# Side-chain swaps in an antibody Fv against a DapH/DapD/GlmU-related protein

The target is a DapH/DapD/GlmU-related protein from Erysipelotrichales, possibly a single domain of it: MDFLKRAQGLEFAYPIVIEDDVWLGANVIVMPGITIGKGAVIGAGSIVTKNIPPYVVAYGNPCQVQKKLIEDKA

The starting Fv, numbered sequentially along each chain, is: VH: EVHLVESGGGLVQPGRSLRLSCAASGFTISGRDMHWVRQAPGKGLEWVSDIDGDDDDTGYADSVKGRFTVSRDNAKNSLYLQMNSLRGEDTAIYYCAKFVFSLMPELTPEDGVWGQGTTVTVSS VL: DIQMTQSPILLSASVGDRVTITCRASQSVFKFLNWYQQRTNGSPRLLIYAGSRLYSGVPSRFSGSGSGTDFTLTINSLQPDDEADYYCQQLFYTGQYTFGAGTRLEIK

Predicted complex (target, then binder):
Amino acid sequence: MDFLKRAQGLEFAYPIVIEDDVWLGANVIVMPGITIGKGAVIGAGSIVTKNIPPYVVAYGNPCQVQKKLIEDKA
Amino acid sequence: EVHLVESGGGLVQPGRSLRLSCAASGFTISGRDMHWVRQAPGKGLEWVSDIDGDDDDTGYADSVKGRFTVSRDNAKNSLYLQMNSLRGEDTAIYYCAKFVFSLMPELTPEDGVWGQGTTVTVSS
Amino acid sequence: DIQMTQSPILLSASVGDRVTITCRASQSVFKFLNWYQQRTNGSPRLLIYAGSRLYSGVPSRFSGSGSGTDFTLTINSLQPDDEADYYCQQLFYTGQYTFGAGTRLEIK
Repeated sequence: MDFLKRAQGLEFAYPIVIEDDVWLGANVIVMPGITIGKGAVIGAGSIVTKNIPPYVVAYGNPCQVQKKLIEDKA
Repeated sequence: EVHLVESGGGLVQPGRSLRLSCAASGFTISGRDMHWVRQAPGKGLEWVSDIDGDDDDTGYADSVKGRFTVSRDNAKNSLYLQMNSLRGEDTAIYYCAKFVFSLMPELTPEDGVWGQGTTVTVSS
Repeated sequence: DIQMTQSPILLSASVGDRVTITCRASQSVFKFLNWYQQRTNGSPRLLIYAGSRLYSGVPSRFSGSGSGTDFTLTINSLQPDDEADYYCQQLFYTGQYTFGAGTRLEIK
């Protein structure tokens, strides 16, 4: 995490937060200021430009939430 | 006991329409992710369509997109597949199913249940 | 689109044997992989979910392993009723829900 802030050079750093139990595929890019919620699974090659809620599958460029891992009853 | 029962299959000519039904018992279909899967004679399983339990958003395989529509009727506890502009390659047994999408060990009784299938034959 | 490759396509074995069927995904599906059995004239029956978890009512001689791209289904002490087609399915790429092409298991 800290190296990503430093790689931005002279700009103000916006923290990236990866909560517990997150699984990231290979080559995921996370933009500054993003939180990835607990238990989220992010597909390989995704570009995460918005916060990701907990316990979801998400992927793509831009990364979109695809499905909840916890099913609600109606 | 949880059951899914498909119906509405039959012999139809190319270009015609058919509506499949899937009646659920032992659980309420409302709020559940539900799927259609088909199997052409002598071939493997092919995912066709789903309807999302949270918002009823629908998905389709490229081979049926624009021709098939999935829907549900919560009052009848039933899933439907409207099949328009049928082609010979749509000939298959059609199953409705509730997939197991969980990484956790606790499942509900309806998770992983498949129907017995209904046969659609598209032929001149 | 994600490719799911099963091998072997055809497997012949004897009662009591241990058999292994493999499934390879072209991209990681993490643990979102299910295994199904389909007997002649039957509907698919879930055996294994989440890569390795045994579905309720499935005999413990069935087991699954793997994560990411490489998965195996193992049947220990093969029984006559195990003659069937077997399919893997990835569920990570939800717009595809891709099945493998299947493995036919024949009992000698």

All structures and binding effects described here are computed predictions, not experimental measurements.

## 1. Heavy D33Y + P109R + E110I

Predicted affinity increases, and this variant becomes the baseline. Heavy D33, in CDR-H1, forms a salt bridge with target K67 but sits near the like charge of target E71. Tyrosine gives up both, lies against these two residues and hydrogen-bonds to the target K68 backbone. In CDR-H3, R109 pairs backbone to backbone with target D72, while I110 makes no lasting contact. Heavy M104 and L107 also settle against target Y55. Less repulsion and more packing plausibly help, though no swap can be credited alone.

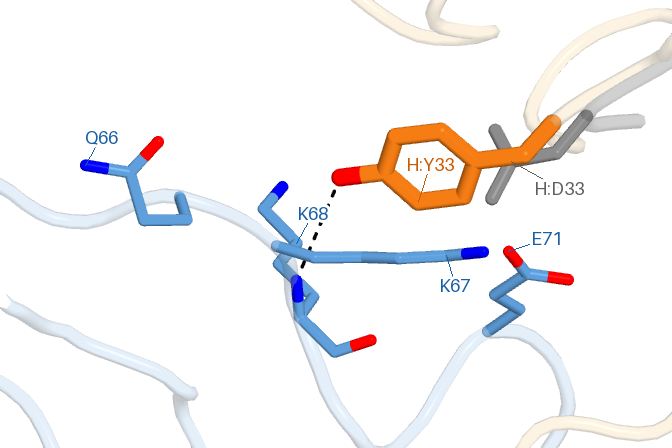
Heavy D33Y, with the old side chain in gray, the new one in orange and target Q66, K67, K68 and E71 in blue. These views use one predicted model apiece and draw its polar contacts as dashes; some don't hold up in repeat predictions, and the text doesn't count them.

## 2. Heavy F101W + light G95A + light Y97G

With these swaps, predicted affinity falls. At heavy 101 in CDR-H3, the larger ring keeps target K67 and L69 but trades V57 for K68. In CDR-L3, glycine removes the hydrogen bond from Y97 to target K67, and A95 makes no steady contact. Either the displaced ring or the lost bond could be responsible.

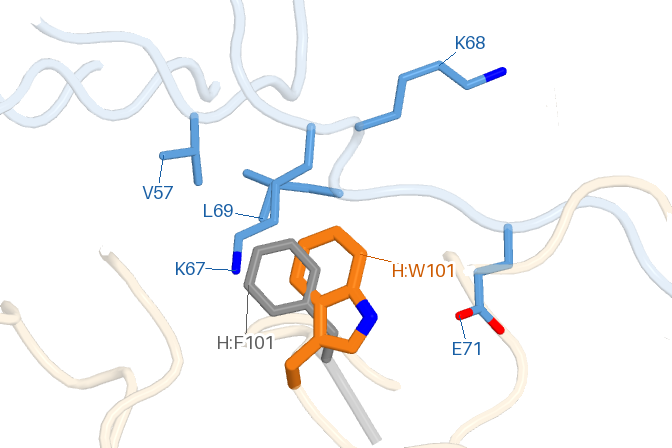
Heavy F101W with target V57, K67, K68, L69 and E71.

## 3. Light Y93L

Predicted affinity decreases. Leucine still rests against target Y59, as this CDR-L3 tyrosine does, so no partner is lost. A flat ring may simply fit the target's aromatic side chain better than a branched aliphatic group.

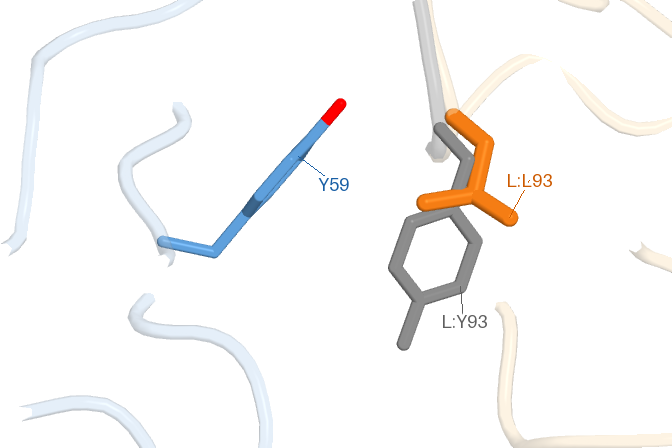
Light Y93L beside target Y59.

## 4. Heavy R109Y + light Y93S

Predicted affinity falls sharply. The complex cannot be modelled reliably, so the new contacts are unknown. In the baseline, heavy R109 lies against target D72 and light Y93 against target Y59. Removing a positive charge beside an acid and a ring beside a ring may weaken both sites.

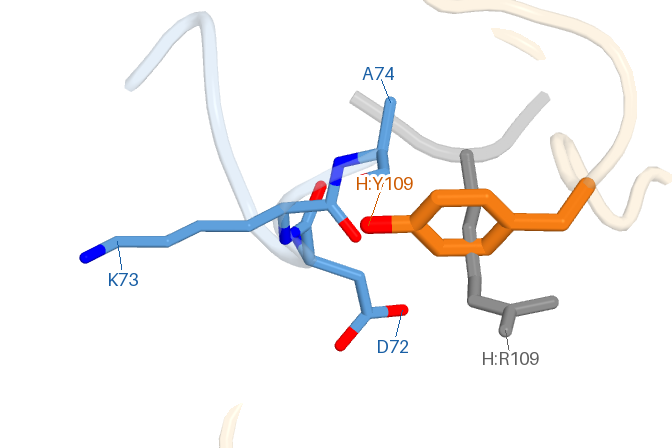
Heavy R109Y near target D72, K73 and A74, with the variant laid onto the earlier design's pose.

## 5. Heavy M104H + light Y93F

Predicted affinity rises, and both swaps enter the baseline. In CDR-H3, histidine keeps methionine's contact with target Y55 and also reaches I70. Nearby, heavy S102 gains a hydrogen bond to the target L69 backbone, and heavy F101 meets target E71. Light F93 stays against target Y59, suggesting that the hydroxyl is dispensable. The benefit could come from either chain.

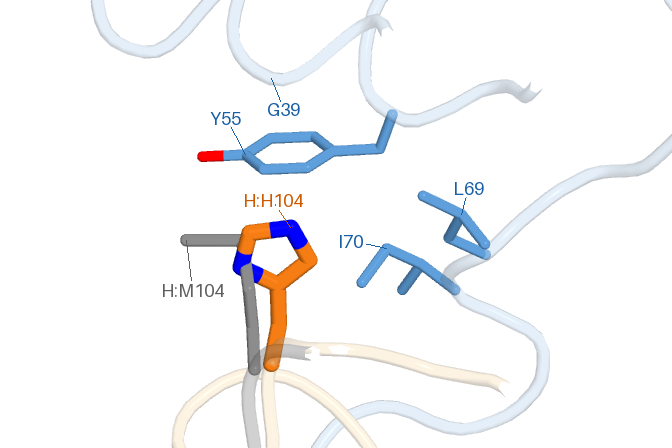
Heavy M104H with target G39, Y55, L69 and I70.

## 6. Heavy R109F

This swap brings a large decrease in predicted affinity. Arginine's backbone pairing and packing with target D72 vanish, and the binder shifts, placing phenylalanine against target V57 and K67. Heavy F101 loses target L69 and E71, and heavy Y33 loses its backbone bond to E71. The new hydrophobic contact seems to come at the expense of the established arrangement.

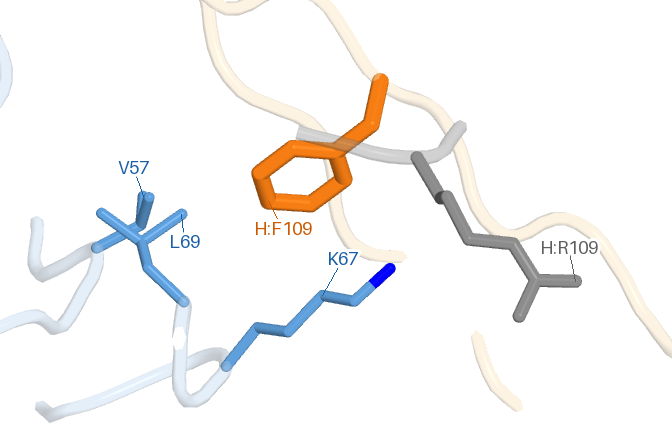
Heavy R109F with target V57, K67 and L69, the old binder laid onto the new pose.

## 7. Light F92M

Here predicted affinity falls. F92, in CDR-L3, covers target V41, G43, V57 and Y59, whereas methionine reaches only the valines. Light F30 also slips off target G25 and G43. Glycines leave the backbone exposed, and a broad ring probably covers such a surface better than a narrow, flexible chain.

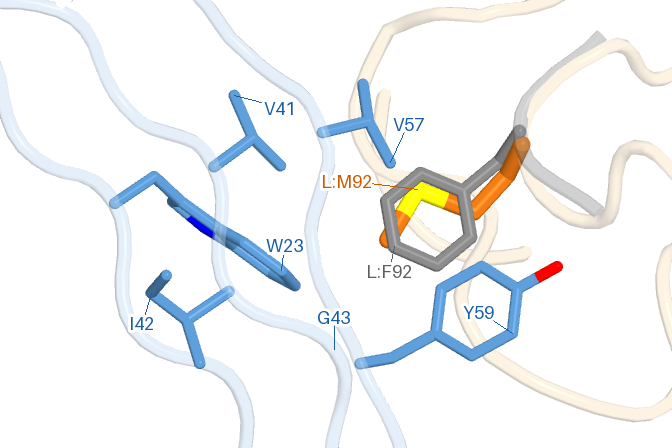
Light F92M with target W23, V41, I42, G43, V57 and Y59.

## 8. Heavy H104K + light F30I + light F93V

Predicted affinity decreases steeply. Heavy K104 leaves target Y55 and I70 for a salt bridge with target D21. In CDR-L1, F30 spans target W23, G25, V41 and G43, but isoleucine keeps only W23. Light V93 merely grazes target Y59. The new salt bridge apparently cannot offset the combined loss of ring packing.

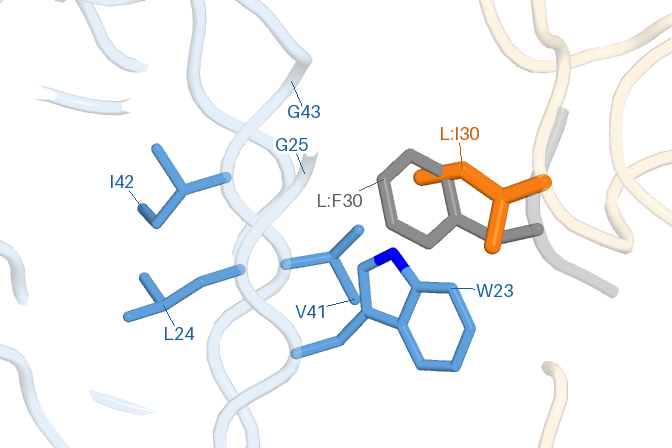
Light F30I with target W23, L24, G25, V41, I42 and G43.

## 9. Heavy L107Q + light F30D

The pair causes a large fall in predicted affinity. No dependable binding geometry emerges, leaving only the old contacts to interpret. Heavy L107, in CDR-H3, lies on target Y55 and I70, and light F30 on the patch around target W23 and V41. Polar or charged groups would be costly to bury against these largely nonpolar surfaces.

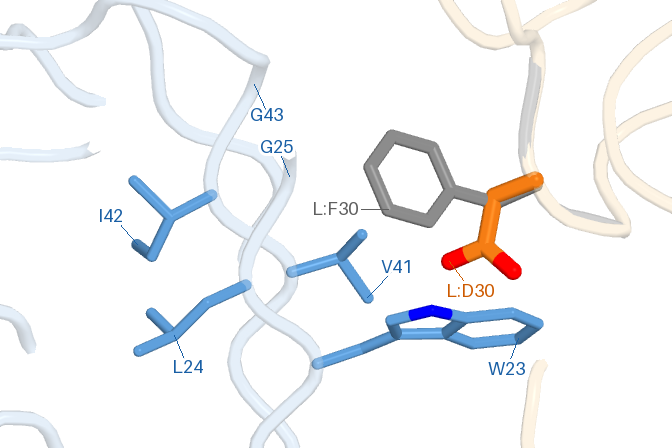
Light F30D near target W23, L24, G25, V41, I42 and G43, with the variant laid onto the earlier design's pose.

## 10. Heavy P105E + heavy T108D + light F92L

Predicted affinity drops steeply, and the binder's placement becomes uncertain. In the baseline CDR-H3, P105 only brushes target A74, while T108 contacts target I70 and hydrogen-bonds to the D72 backbone. The added acids may repel target E71 and D72. Leucine at light 92 also removes the ring over target V41 and G43, so the causes cannot be separated.

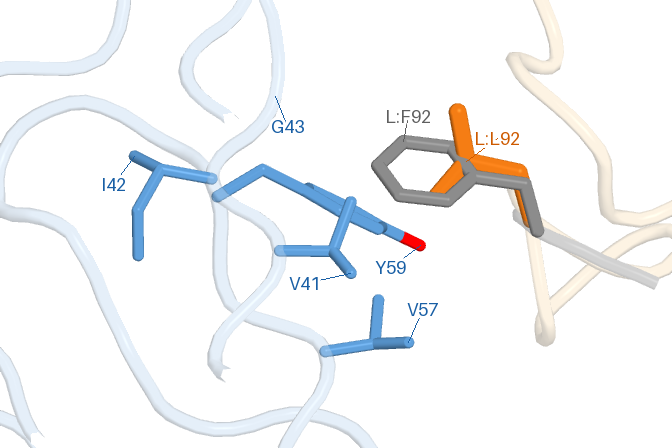
Light F92L near target V41, I42, G43, V57 and Y59, with the variant laid onto the earlier design's pose.

## 11. Light Y97I

Predicted affinity falls markedly. Y97 touches target K67 only lightly in this baseline, isoleucine makes no steady contact, and light F30 loses target G43. These small changes do not explain so large an effect. The tyrosine may help support the binding loops.

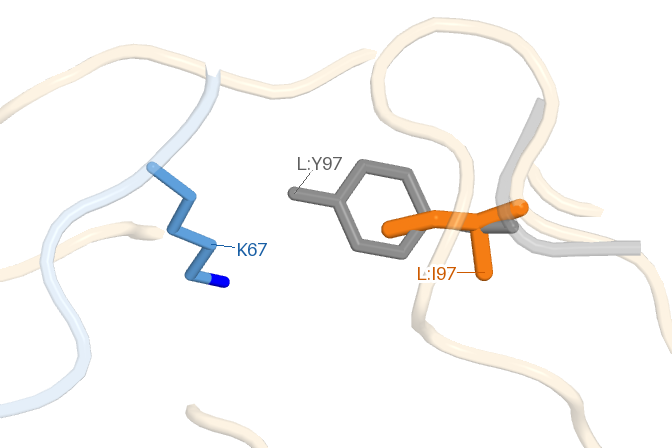
Light Y97I near target K67.

## 12. Heavy Y33Q + light K31I

A large decrease in predicted affinity follows, with no trustworthy model of the complex. Heavy Y33 normally lies against target K67 and E71 and bonds to the K68 backbone, while light K31, in CDR-L1, rests on target W23. Glutamine lacks tyrosine's reach and flat face, and isoleucine lacks lysine's positive charge, which can favor an aromatic partner. Either loss could matter.

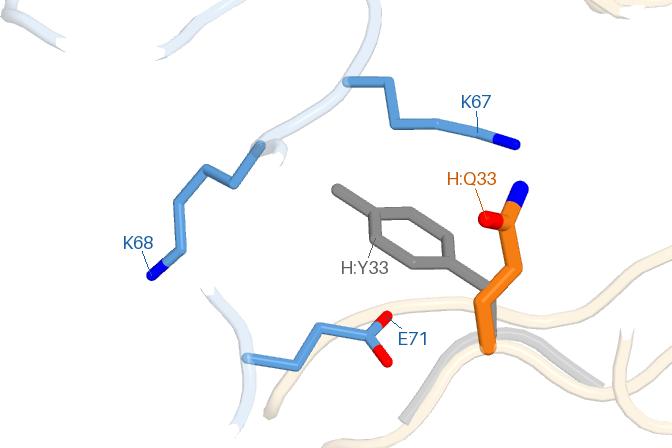
Heavy Y33Q near target K67, K68 and E71, with the variant laid onto the earlier design's pose.

## 13. Light G95S

Predicted affinity increases, making this variant the baseline. Serine, like glycine, only skims target Y59, and heavy Y33 loses its backbone bond to target E71, so the contacts do not account for the gain. Serine might steady CDR-L3 by restricting its backbone.

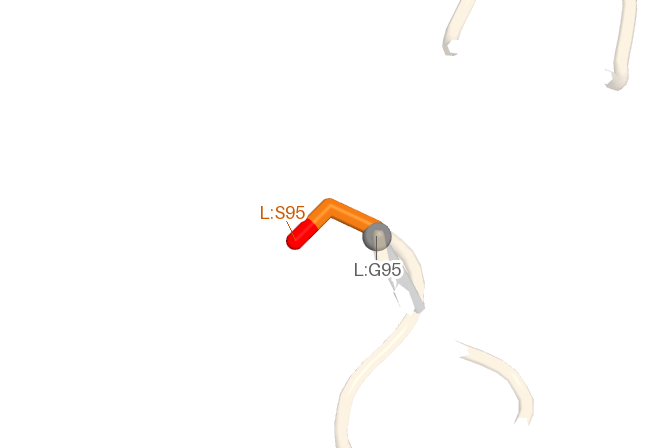
Light G95S, with no target residue close enough to be drawn.

## 14. Heavy D54E + heavy L107M + light T94S

Predicted affinity is essentially unchanged, and the baseline stays as it is. Heavy E54, in CDR-H2, preserves the salt bridge to target K68, and heavy M107 still covers target Y55 and I70. Light S94 keeps the backbone bond to target Y59 while exchanging packing on K67 for a hydrogen bond. Together, these conservative swaps appear to preserve the chemistry each site needs.

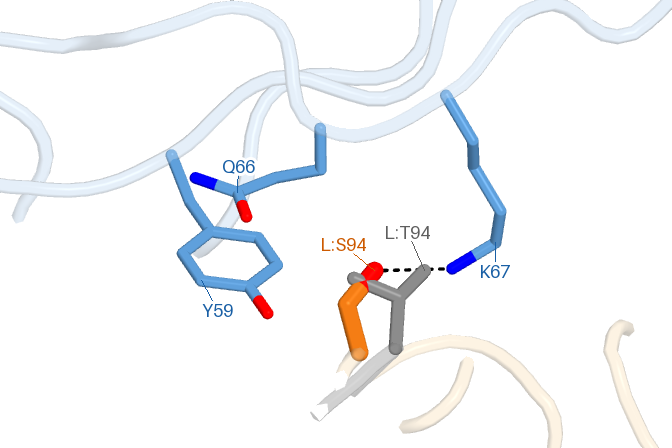
Light T94S with target Y59, Q66 and K67.

## 15. Heavy K98Y + R109A

Predicted affinity decreases greatly. In CDR-H3, tyrosine replaces the K98 salt bridge to target E71 with a hydrogen bond and packing. Alanine loses R109's now faint contacts with target E71, D72 and A74. Heavy S102 and T108 also lose their bonds to the target backbone. Removing positive charge near this acidic stretch is a plausible cause.

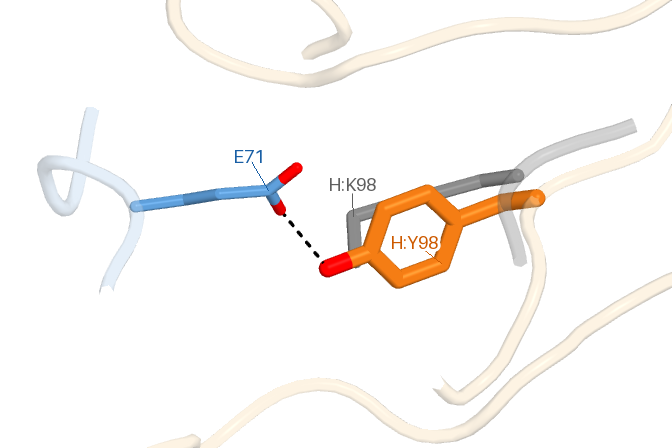
Heavy K98Y beside target E71.

## What the predictions favor

The best design is variant 13, which carries heavy D33Y + M104H + P109R + E110I and light Y93F + G95S. Its interface is confidently modelled, and its predicted affinity is far above that of the starting Fv.

Its sequence is: VH: EVHLVESGGGLVQPGRSLRLSCAASGFTISGRYMHWVRQAPGKGLEWVSDIDGDDDDTGYADSVKGRFTVSRDNAKNSLYLQMNSLRGEDTAIYYCAKFVFSLHPELTRIDGVWGQGTTVTVSS VL: DIQMTQSPILLSASVGDRVTITCRASQSVFKFLNWYQQRTNGSPRLLIYAGSRLYSGVPSRFSGSGSGTDFTLTINSLQPDDEADYYCQQLFFTSQYTFGAGTRLEIK

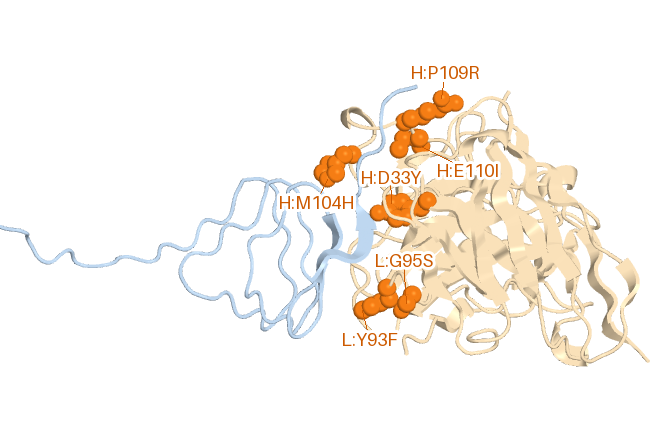
The final complex, with the target in pale blue, the binder in pale orange and side chains that differ from the start as orange spheres.

On the light chain, the predictions favor aromatic rings over the target surface formed by W23, G25, V41, G43, V57 and Y59. Light F30, F32, F92 and F93 supply them, and single swaps support keeping rings at 92 and 93. Light Y97 and S95 are also favored, for less evident reasons.

On the heavy chain, they favor Y33 and F101 along target K67 to L69, an acid at 54 facing target K68, and a ring at 104 with a nonpolar side chain at 107 over target Y55 and I70. Heavy S102 and T108 bond to the target backbone. Around the target's acidic E71 and D72, the preference is for positive charge, supplied by heavy R32, K98 and R109, although much of this evidence comes from combined swaps.

The changes to avoid, according to these predictions, are replacing the light-chain rings with aliphatic or polar side chains, putting polar groups on the nonpolar patches, adding acids near target E71 and D72, and exchanging heavy R109 for an aromatic residue.